A binder for this site on YjiE, an HTH-type transcriptional regulator from Pseudomonadota, has to cover a chemically mixed surface. Tryptophans, phenylalanines and aliphatic side chains lie among glutamates, threonines and backbone polar groups, so the problem is to bury the greasy parts without stranding the polar ones away from water.

The target sequence is: MNFSWLDDFLALDSTGNFSRAAEMRHMTQPAFGRRIKSLEEWIGTELFDRSTHPIRLTVAGEWFRTTATELLEQIAKVPGEARRIAQATSSSLPFAATHALSFTFLPGWLQKFDALTTGGT

The starting design is a helical minibinder of 84 residues: SRLRRSLRQLIALVRRNVRKGERTDPESIMMLFAMVRVFLKRNGLVDIAEEVSRIIIEGDSPQEALRKVAVALERFEEELEAND

Here is the predicted structure of the unmutated complex.
């Protein structure tokens, strides 16, 4: 599981079409299909109903869309925090972003890294 | 009831990764913590969100913290069921 699977999910949701979503994600349709299947296996259930045209979400897919949208919004707020963490720890920027997001349950200390993310400063 | 169904789906996902034990990669665990955080915050569930945050901070390992998060969520879901 990684954060790029969130973008893959939303690409398929918005297009309803594996070929078009794969083009948006800059990969072949077979490669894109495998990424969606891997996400569904990690979740433990199908997120897309492939029997419809256009392809639509299952009930679990609707739940995941809400989560994926909010996660991507929170990730967008992390760059300043991740940059500081990566510099302090010699970590890669994507790894530091994942670390910073995991500490979003620590509002007080996260507010110290970027005043734009909370009302604390 | 939609809240409870969504919470049960989230608990099931957390529990699958608890059952994997040490085979669960750290990125999956961190993603699950983020997903739990987003769900609780979106639904205004402040007390359980604070409990989950303490579990994550104080955990001796990611796997142990995830297991304790699962327990906390299950207890909370049972409380919701009792109040239906």
């Amino acid at each position: 599981m990684n954060f790029s699977w969130l973008d893959d999910f939303l690409a398929l949701d918005s297009t309803g079409n594996f070929s078009r979503a794969a083009e948006m994600r800059h990969m072949t349709q077979p490669a894109f299909g495998r990424r969606i299947k891997s996400l569904e296996e990690w979740i433990g259930t199908e997120l897309f109903d492939r029997s419809t045209h256009p392809i639509r979400l299952t009930v679990a897919g609707e739940w995941f869309r809400t989560t994926a949208t909010e996660l991507l919004e929170q990730i967008a707020k992390v760059p300043g925090e991740a940059r500081r963490i990566a510099q302090a720890t010699s970590s890669s920027l994507p790894f530091a972003a994942t670390h910073a997001l995991s500490f979003t349950f620590l509002p007080g200390w996260l507010q110290k890294f970027d005043a734009l993310t909370t009302g604390g400063t | 009831s939609r809240l409870r169904r969504s919470l049960r789906q989230l608990i099931a996902l957390v529990r699958r990764n608890v059952r994997k034990g040490e085979r669960t990669d750290p990125e999956s665990i961190m993603m699950l913590f983020a997903m739990v955080r987003v769900f609780l915050k979106r639904n205004g569930l402040v007390d359980i969100a604070e409990e989950v945050s303490r579990i994550i901070i104080e955990g001796d390992s990611p796997q142990e913290a995830l297991r304790k998060v699962a327990v906390a969520l299950e207890r909370f879901e049972e409380e919701l069921e009792a109040n239906d």

The structures and effects on binding described here are all a prediction model's guesses, presumably sensible ones, and none has been measured. Each variant makes one replacement in the reference, meaning the best design so far.

Ala34→Tyr, in the binder's second helix, underperforms the starting design in silico. The alanine only grazes target Leu71, and with tyrosine the binder can no longer be placed reliably. A phenol ring may need more room than this position offers, though there is no dependable structure to confirm a clash. Alanine stays.

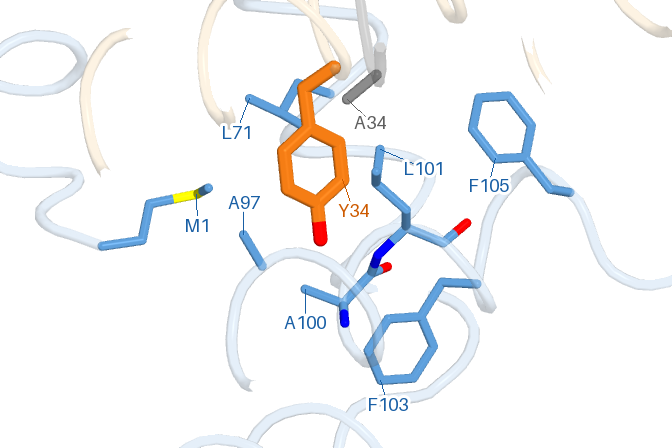
Ala34→Tyr near target Leu71, Leu101 and Phe103, with the old side chain in gray, the new one in orange and target residues in blue. The close-ups each come from a single predicted structure, whose polar contacts are dashed; the discussion ignores those that don't recur across predictions.

With Val36→Pro, in the same helix, predicted affinity falls. Val36 has no consistent contact with the target, yet the variant's binding mode becomes uncertain. The likely cause is internal: proline lacks the amide hydrogen that a helix needs, and could distort the helix that presents much of the binding face. Valine is retained.

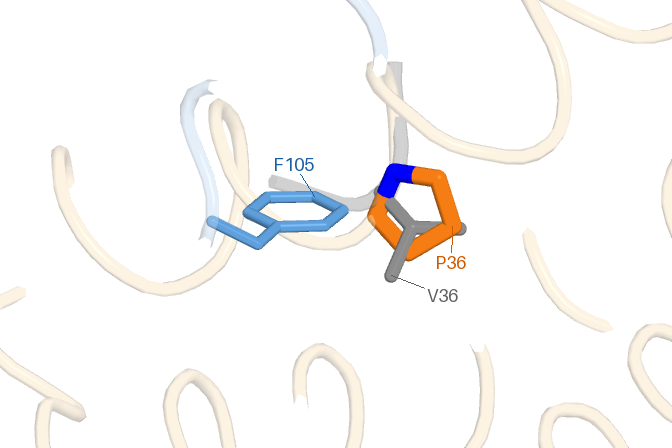
Val36→Pro, with the variant superimposed on the reference pose and target Phe105 drawn.

Arg37→Glu, one residue along, is predicted to destabilize the complex. The arginine rests against target Phe105, whereas the glutamate variant finds no convincing placement. The replacement both shortens the side chain and reverses its charge, and either could make it a poorer partner for an aromatic ring. The reference is unchanged.

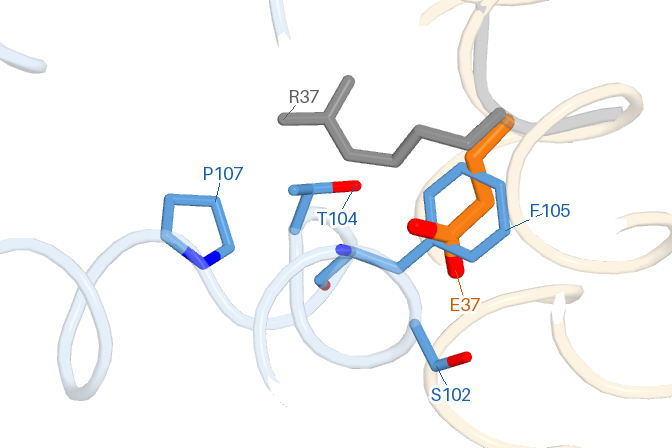
Arg37→Glu, overlaid on the reference pose beside target Ser102, Thr104, Phe105 and Pro107.

Computed binding goes down with Arg37→Ile. Again the contact with target Phe105 gives way to an uncertain arrangement, and the variant is dropped. A hydrophobic side chain is apparently not enough here, perhaps because a short, branched one has neither the reach nor the charged tip of arginine.

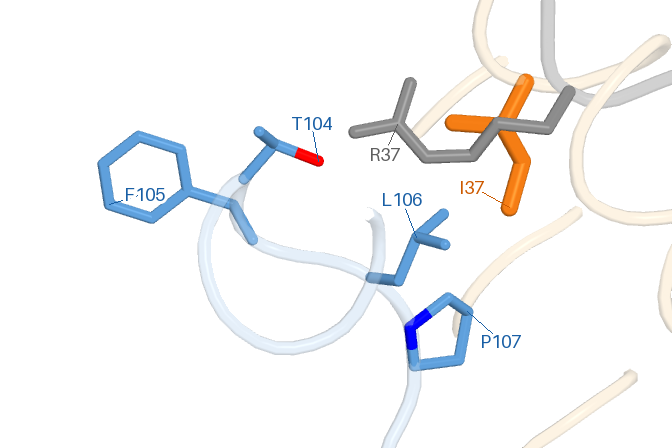
Arg37→Ile beside target Thr104, Phe105, Leu106 and Pro107.

Arg37→Lys outperforms the starting design in silico and becomes the reference. Where arginine lies against target Phe105, lysine sits against target Ser102 and hydrogen-bonds to its backbone. Elsewhere, binder Glu27 picks up target Phe3, and binder Met30 exchanges target Thr98 for Phe103 and Trp109. Taken together, the replacements at this position suggest a preference for a long, flexible cation, with lysine's compact ammonium group perhaps fitting against the backbone better than a broad guanidinium. The neighboring adjustments may also contribute.

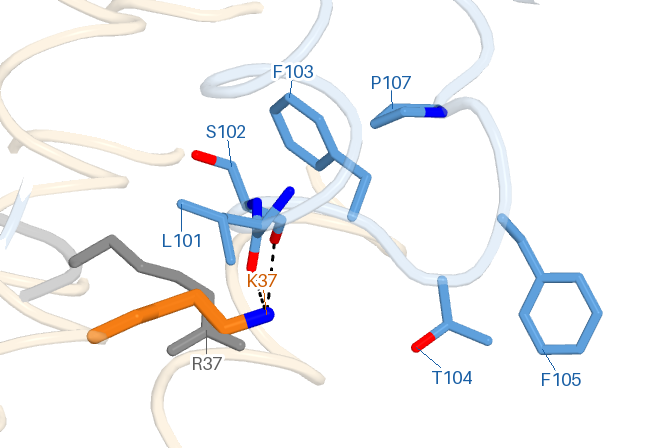
Arg37→Lys with the target stretch from Leu101 to Phe105, along with Pro107.

Glu27→Asp, near the start of the second helix, makes predicted affinity fall. Glutamate reaches target Phe3 and Phe95, while aspartate merely brushes target Met1. Binder Met30 and Phe33 also lose target Phe103, and binder Met31 loses target Leu71. Since the charge is the same, the missing methylene is the probable cause, costing both reach and nonpolar surface. Glutamate remains.

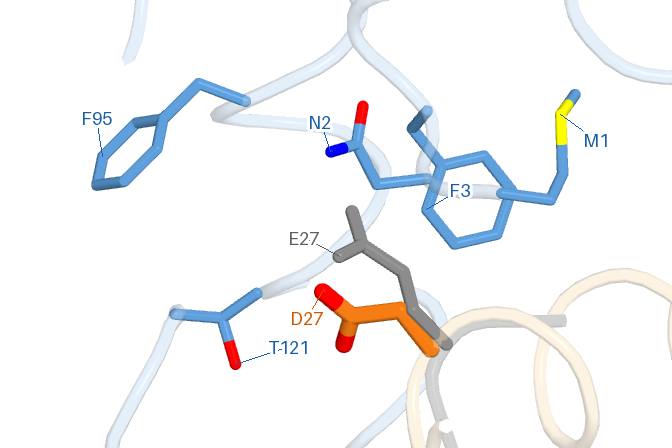
Glu27→Asp near target Met1, Asn2, Phe3 and Phe95.

Next door, Ser28→Phe is predicted to destabilize the complex severely. The serine nestles against target Trp42 and forms hydrogen bonds with it and with the backbone of target Met1. With phenylalanine, no trustworthy binding mode emerges. A ring beside a tryptophan can look attractive, but this one removes a hydroxyl and probably overfills a space suited to a small polar group. Serine is kept.

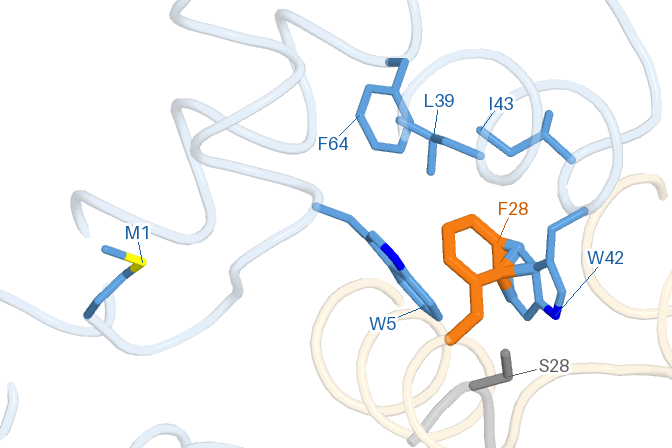
Ser28→Phe among target Met1, Trp5, Leu39, Trp42, Ile43 and Phe64.

In the first helix, Asn17→His sends computed binding up and is carried forward with Lys37. Asparagine scarcely reaches target Trp42, whereas histidine lies against it and hydrogen-bonds to its backbone. Imidazole plausibly suits this spot because it combines a flat packing surface with polar nitrogens. The gain comes even though binder Glu27, Met30 and Met31 lose their respective contacts with target Phe3, Trp109 and Leu6, so those particular contacts seem dispensable here.

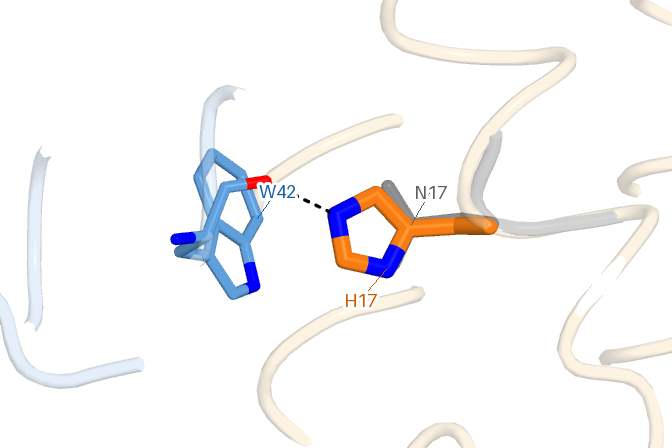
Asn17→His beside target Trp42, with the earlier binder superimposed on the variant's pose.

His17→Met underperforms the new reference in silico by a wide margin. Histidine's packing and backbone hydrogen bond at target Trp42 give way to a complex that cannot be modelled with confidence. Methionine is flexible and has no side-chain donor, so it may be unable to secure this part of the interface. The lost bond is unlikely to be the whole explanation, since the original asparagine manages without it. Histidine stays.

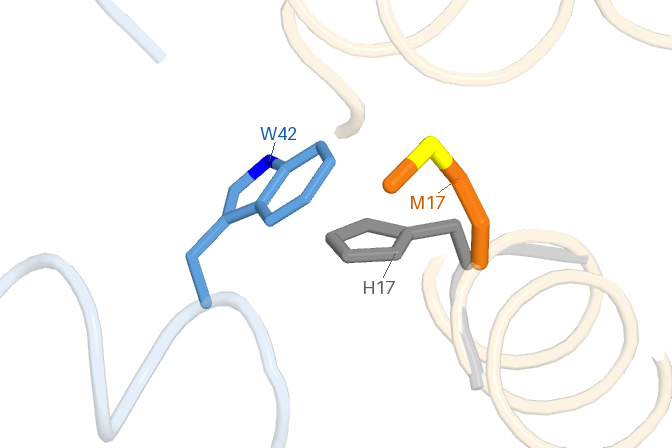
His17→Met, overlaid on the reference pose next to target Trp42.

Predicted affinity rises with Leu13→Val, a turn earlier in the first helix, and this variant becomes the reference. Leucine touches target Trp42 and Ile43. Valine keeps both and adds target Trp63, which binder Met35 now reaches as well. A smaller side chain can therefore meet more of the target, presumably because its compact shape lets the helices settle more snugly onto the hydrophobic patch.

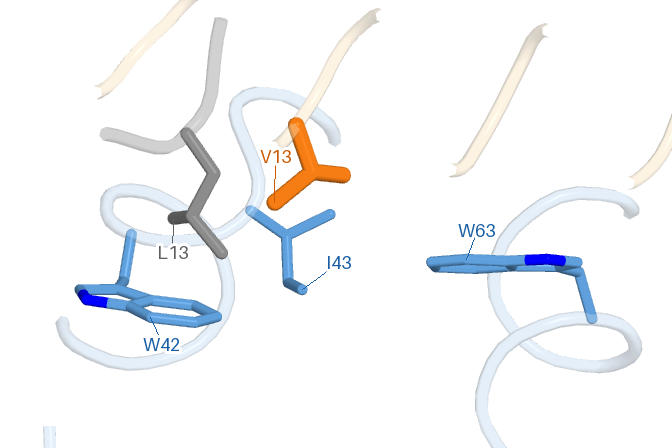
Leu13→Val with target Trp42, Ile43 and Trp63.

Ile48→Leu, in the third helix, leaves computed binding about level. Neither residue makes a lasting contact with the target, and exchanging one hydrophobic isomer for another probably disturbs the binder little. The reference keeps isoleucine.

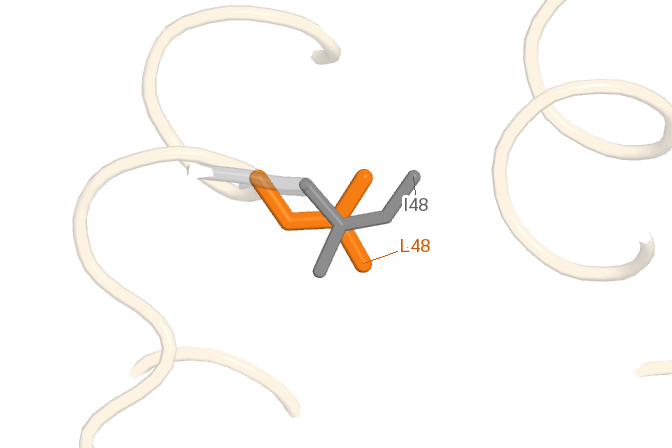
Ile48→Leu, with no target residue near enough to be drawn.

Ser53→Lys, further along that helix, performs much like the reference in silico. The serine has no steady partner in the reference, while lysine extends to target Phe103 and Phe105. Binder Ala34 also meets target Leu101, and binder Lys37 hydrogen-bonds to that residue's backbone. These added contacts do not explain the flat result, although the cost of ordering a long, charged side chain might offset them. The replacement is not adopted.

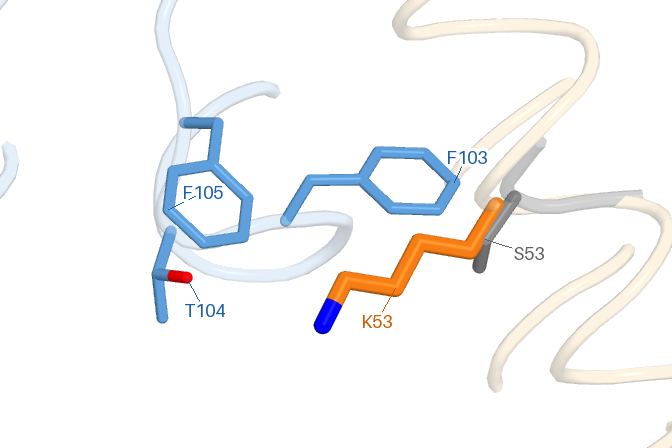
Ser53→Lys beside target Phe103, Thr104 and Phe105.

Back in the second helix, Met35→Lys makes predicted affinity fall steeply. Methionine lies among target Trp42, Trp63 and Thr67. Of these, lysine keeps only Trp42, adding a hydrogen bond to its backbone, and the binder docks differently. The natural inference is that a charge is too costly to bury between the tryptophans, so the complex rearranges to find it a polar partner. Methionine is retained.

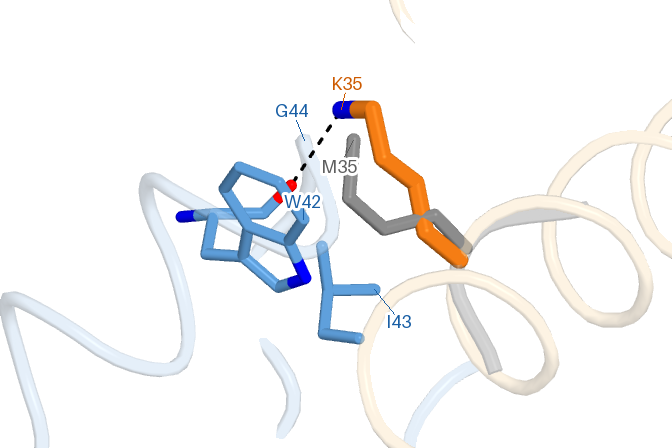
Met35→Lys near target Trp42, Ile43 and Gly44, with the earlier binder superimposed on the variant's pose.

Ser61→Val, in a binder loop, is predicted neither to stabilize nor to destabilize the complex appreciably. Serine just skims target Trp109, and valine has no regular partner. Binder Pro26 loses target Phe113 and binder Phe33 loses target Trp109, which suggests that these contacts contribute little. Serine stays in the reference.

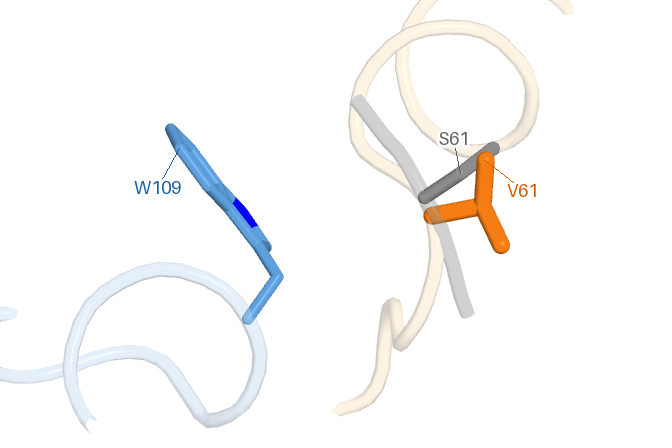
Ser61→Val with target Trp109.

With Arg16→His, in the first helix, computed binding goes down. Both residues hydrogen-bond to the backbone of target Glu41 and lie against target Gly44, so their own contacts do not account for the difference. Elsewhere, binder Val38 gains target Gln74, but binder Val13 loses target Trp42. Possibly the shorter histidine keeps its bond only by shifting the helix, or arginine's charge is useful near the glutamate. Arginine is kept.

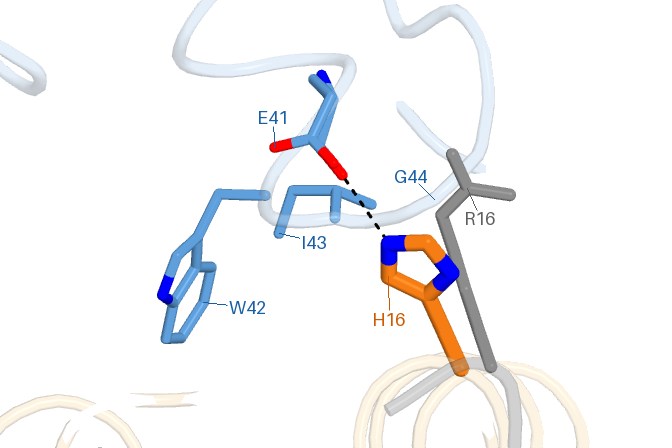
Arg16→His alongside target Glu41, Trp42, Ile43 and Gly44.

His17→Gln underperforms the reference in silico and is set aside. Glutamine preserves the packing and backbone hydrogen bond at target Trp42, and even adds another hydrogen bond to that residue. However, binder Met31 loses target Trp42, binder Met35 trades target Trp63 for Phe64, and binder Pro26 loses target Phe113. Histidine's predicted advantage over asparagine, methionine and glutamine may thus lie in a rigid ring that makes the bond while leaving the surrounding tryptophan packing intact.

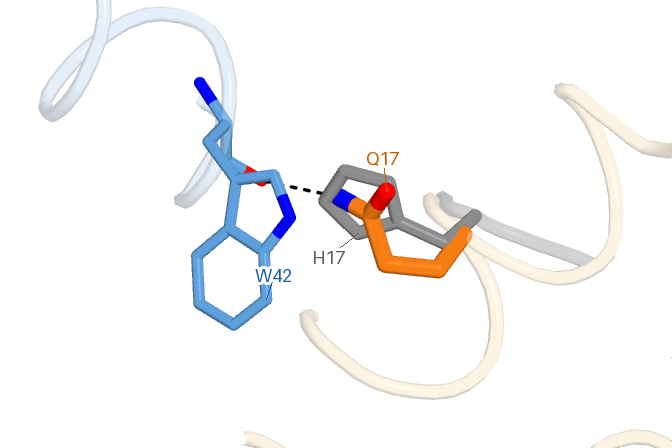
His17→Gln next to target Trp42.

The best design overall carries Leu13→Val, Asn17→His and Arg37→Lys. It far outperforms the starting design in silico, and its interface is modelled with confidence. Its sequence is: SRLRRSLRQLIAVVRRHVRKGERTDPESIMMLFAMVKVFLKRNGLVDIAEEVSRIIIEGDSPQEALRKVAVALERFEEELEAND

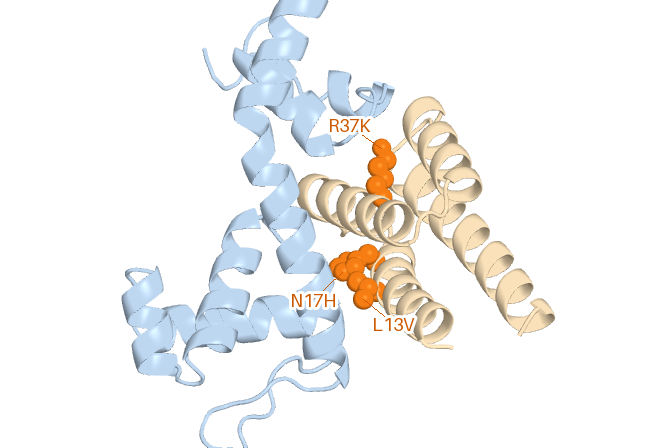
The whole final complex, with the target in pale blue, the binder in pale orange and the side chains that differ from the start as orange spheres.

What the predictions favor against this target is chiefly a close fit around its Trp42, Ile43 and Trp63. On the binder, that means a compact hydrophobic residue at position 13 and an uncharged, pliable methionine at 35. Binder Leu10, Met31 and Leu32 add to this cover, although they are not tested by replacement. Around it, the favored side chains hydrogen-bond to the target's backbone: arginine at 16 to Glu41, histidine at 17 to Trp42, and a small serine at 28 to Met1. Lysine is preferred at binder position 37 and glutamate over aspartate at 27, though neither is among the steady contacts of the final model.

The predictions argue against large aromatic rings at binder positions 28 and 34, lysine at 35, methionine at 17, an acidic or branched residue at 37, and proline in the middle of the second helix. The replacements tried at 48, 53 and 61 make little difference. Extra contacts alone do not ensure higher predicted affinity, so a new hydrogen bond is best judged by what happens to the packing on the target's Trp42 and Trp63.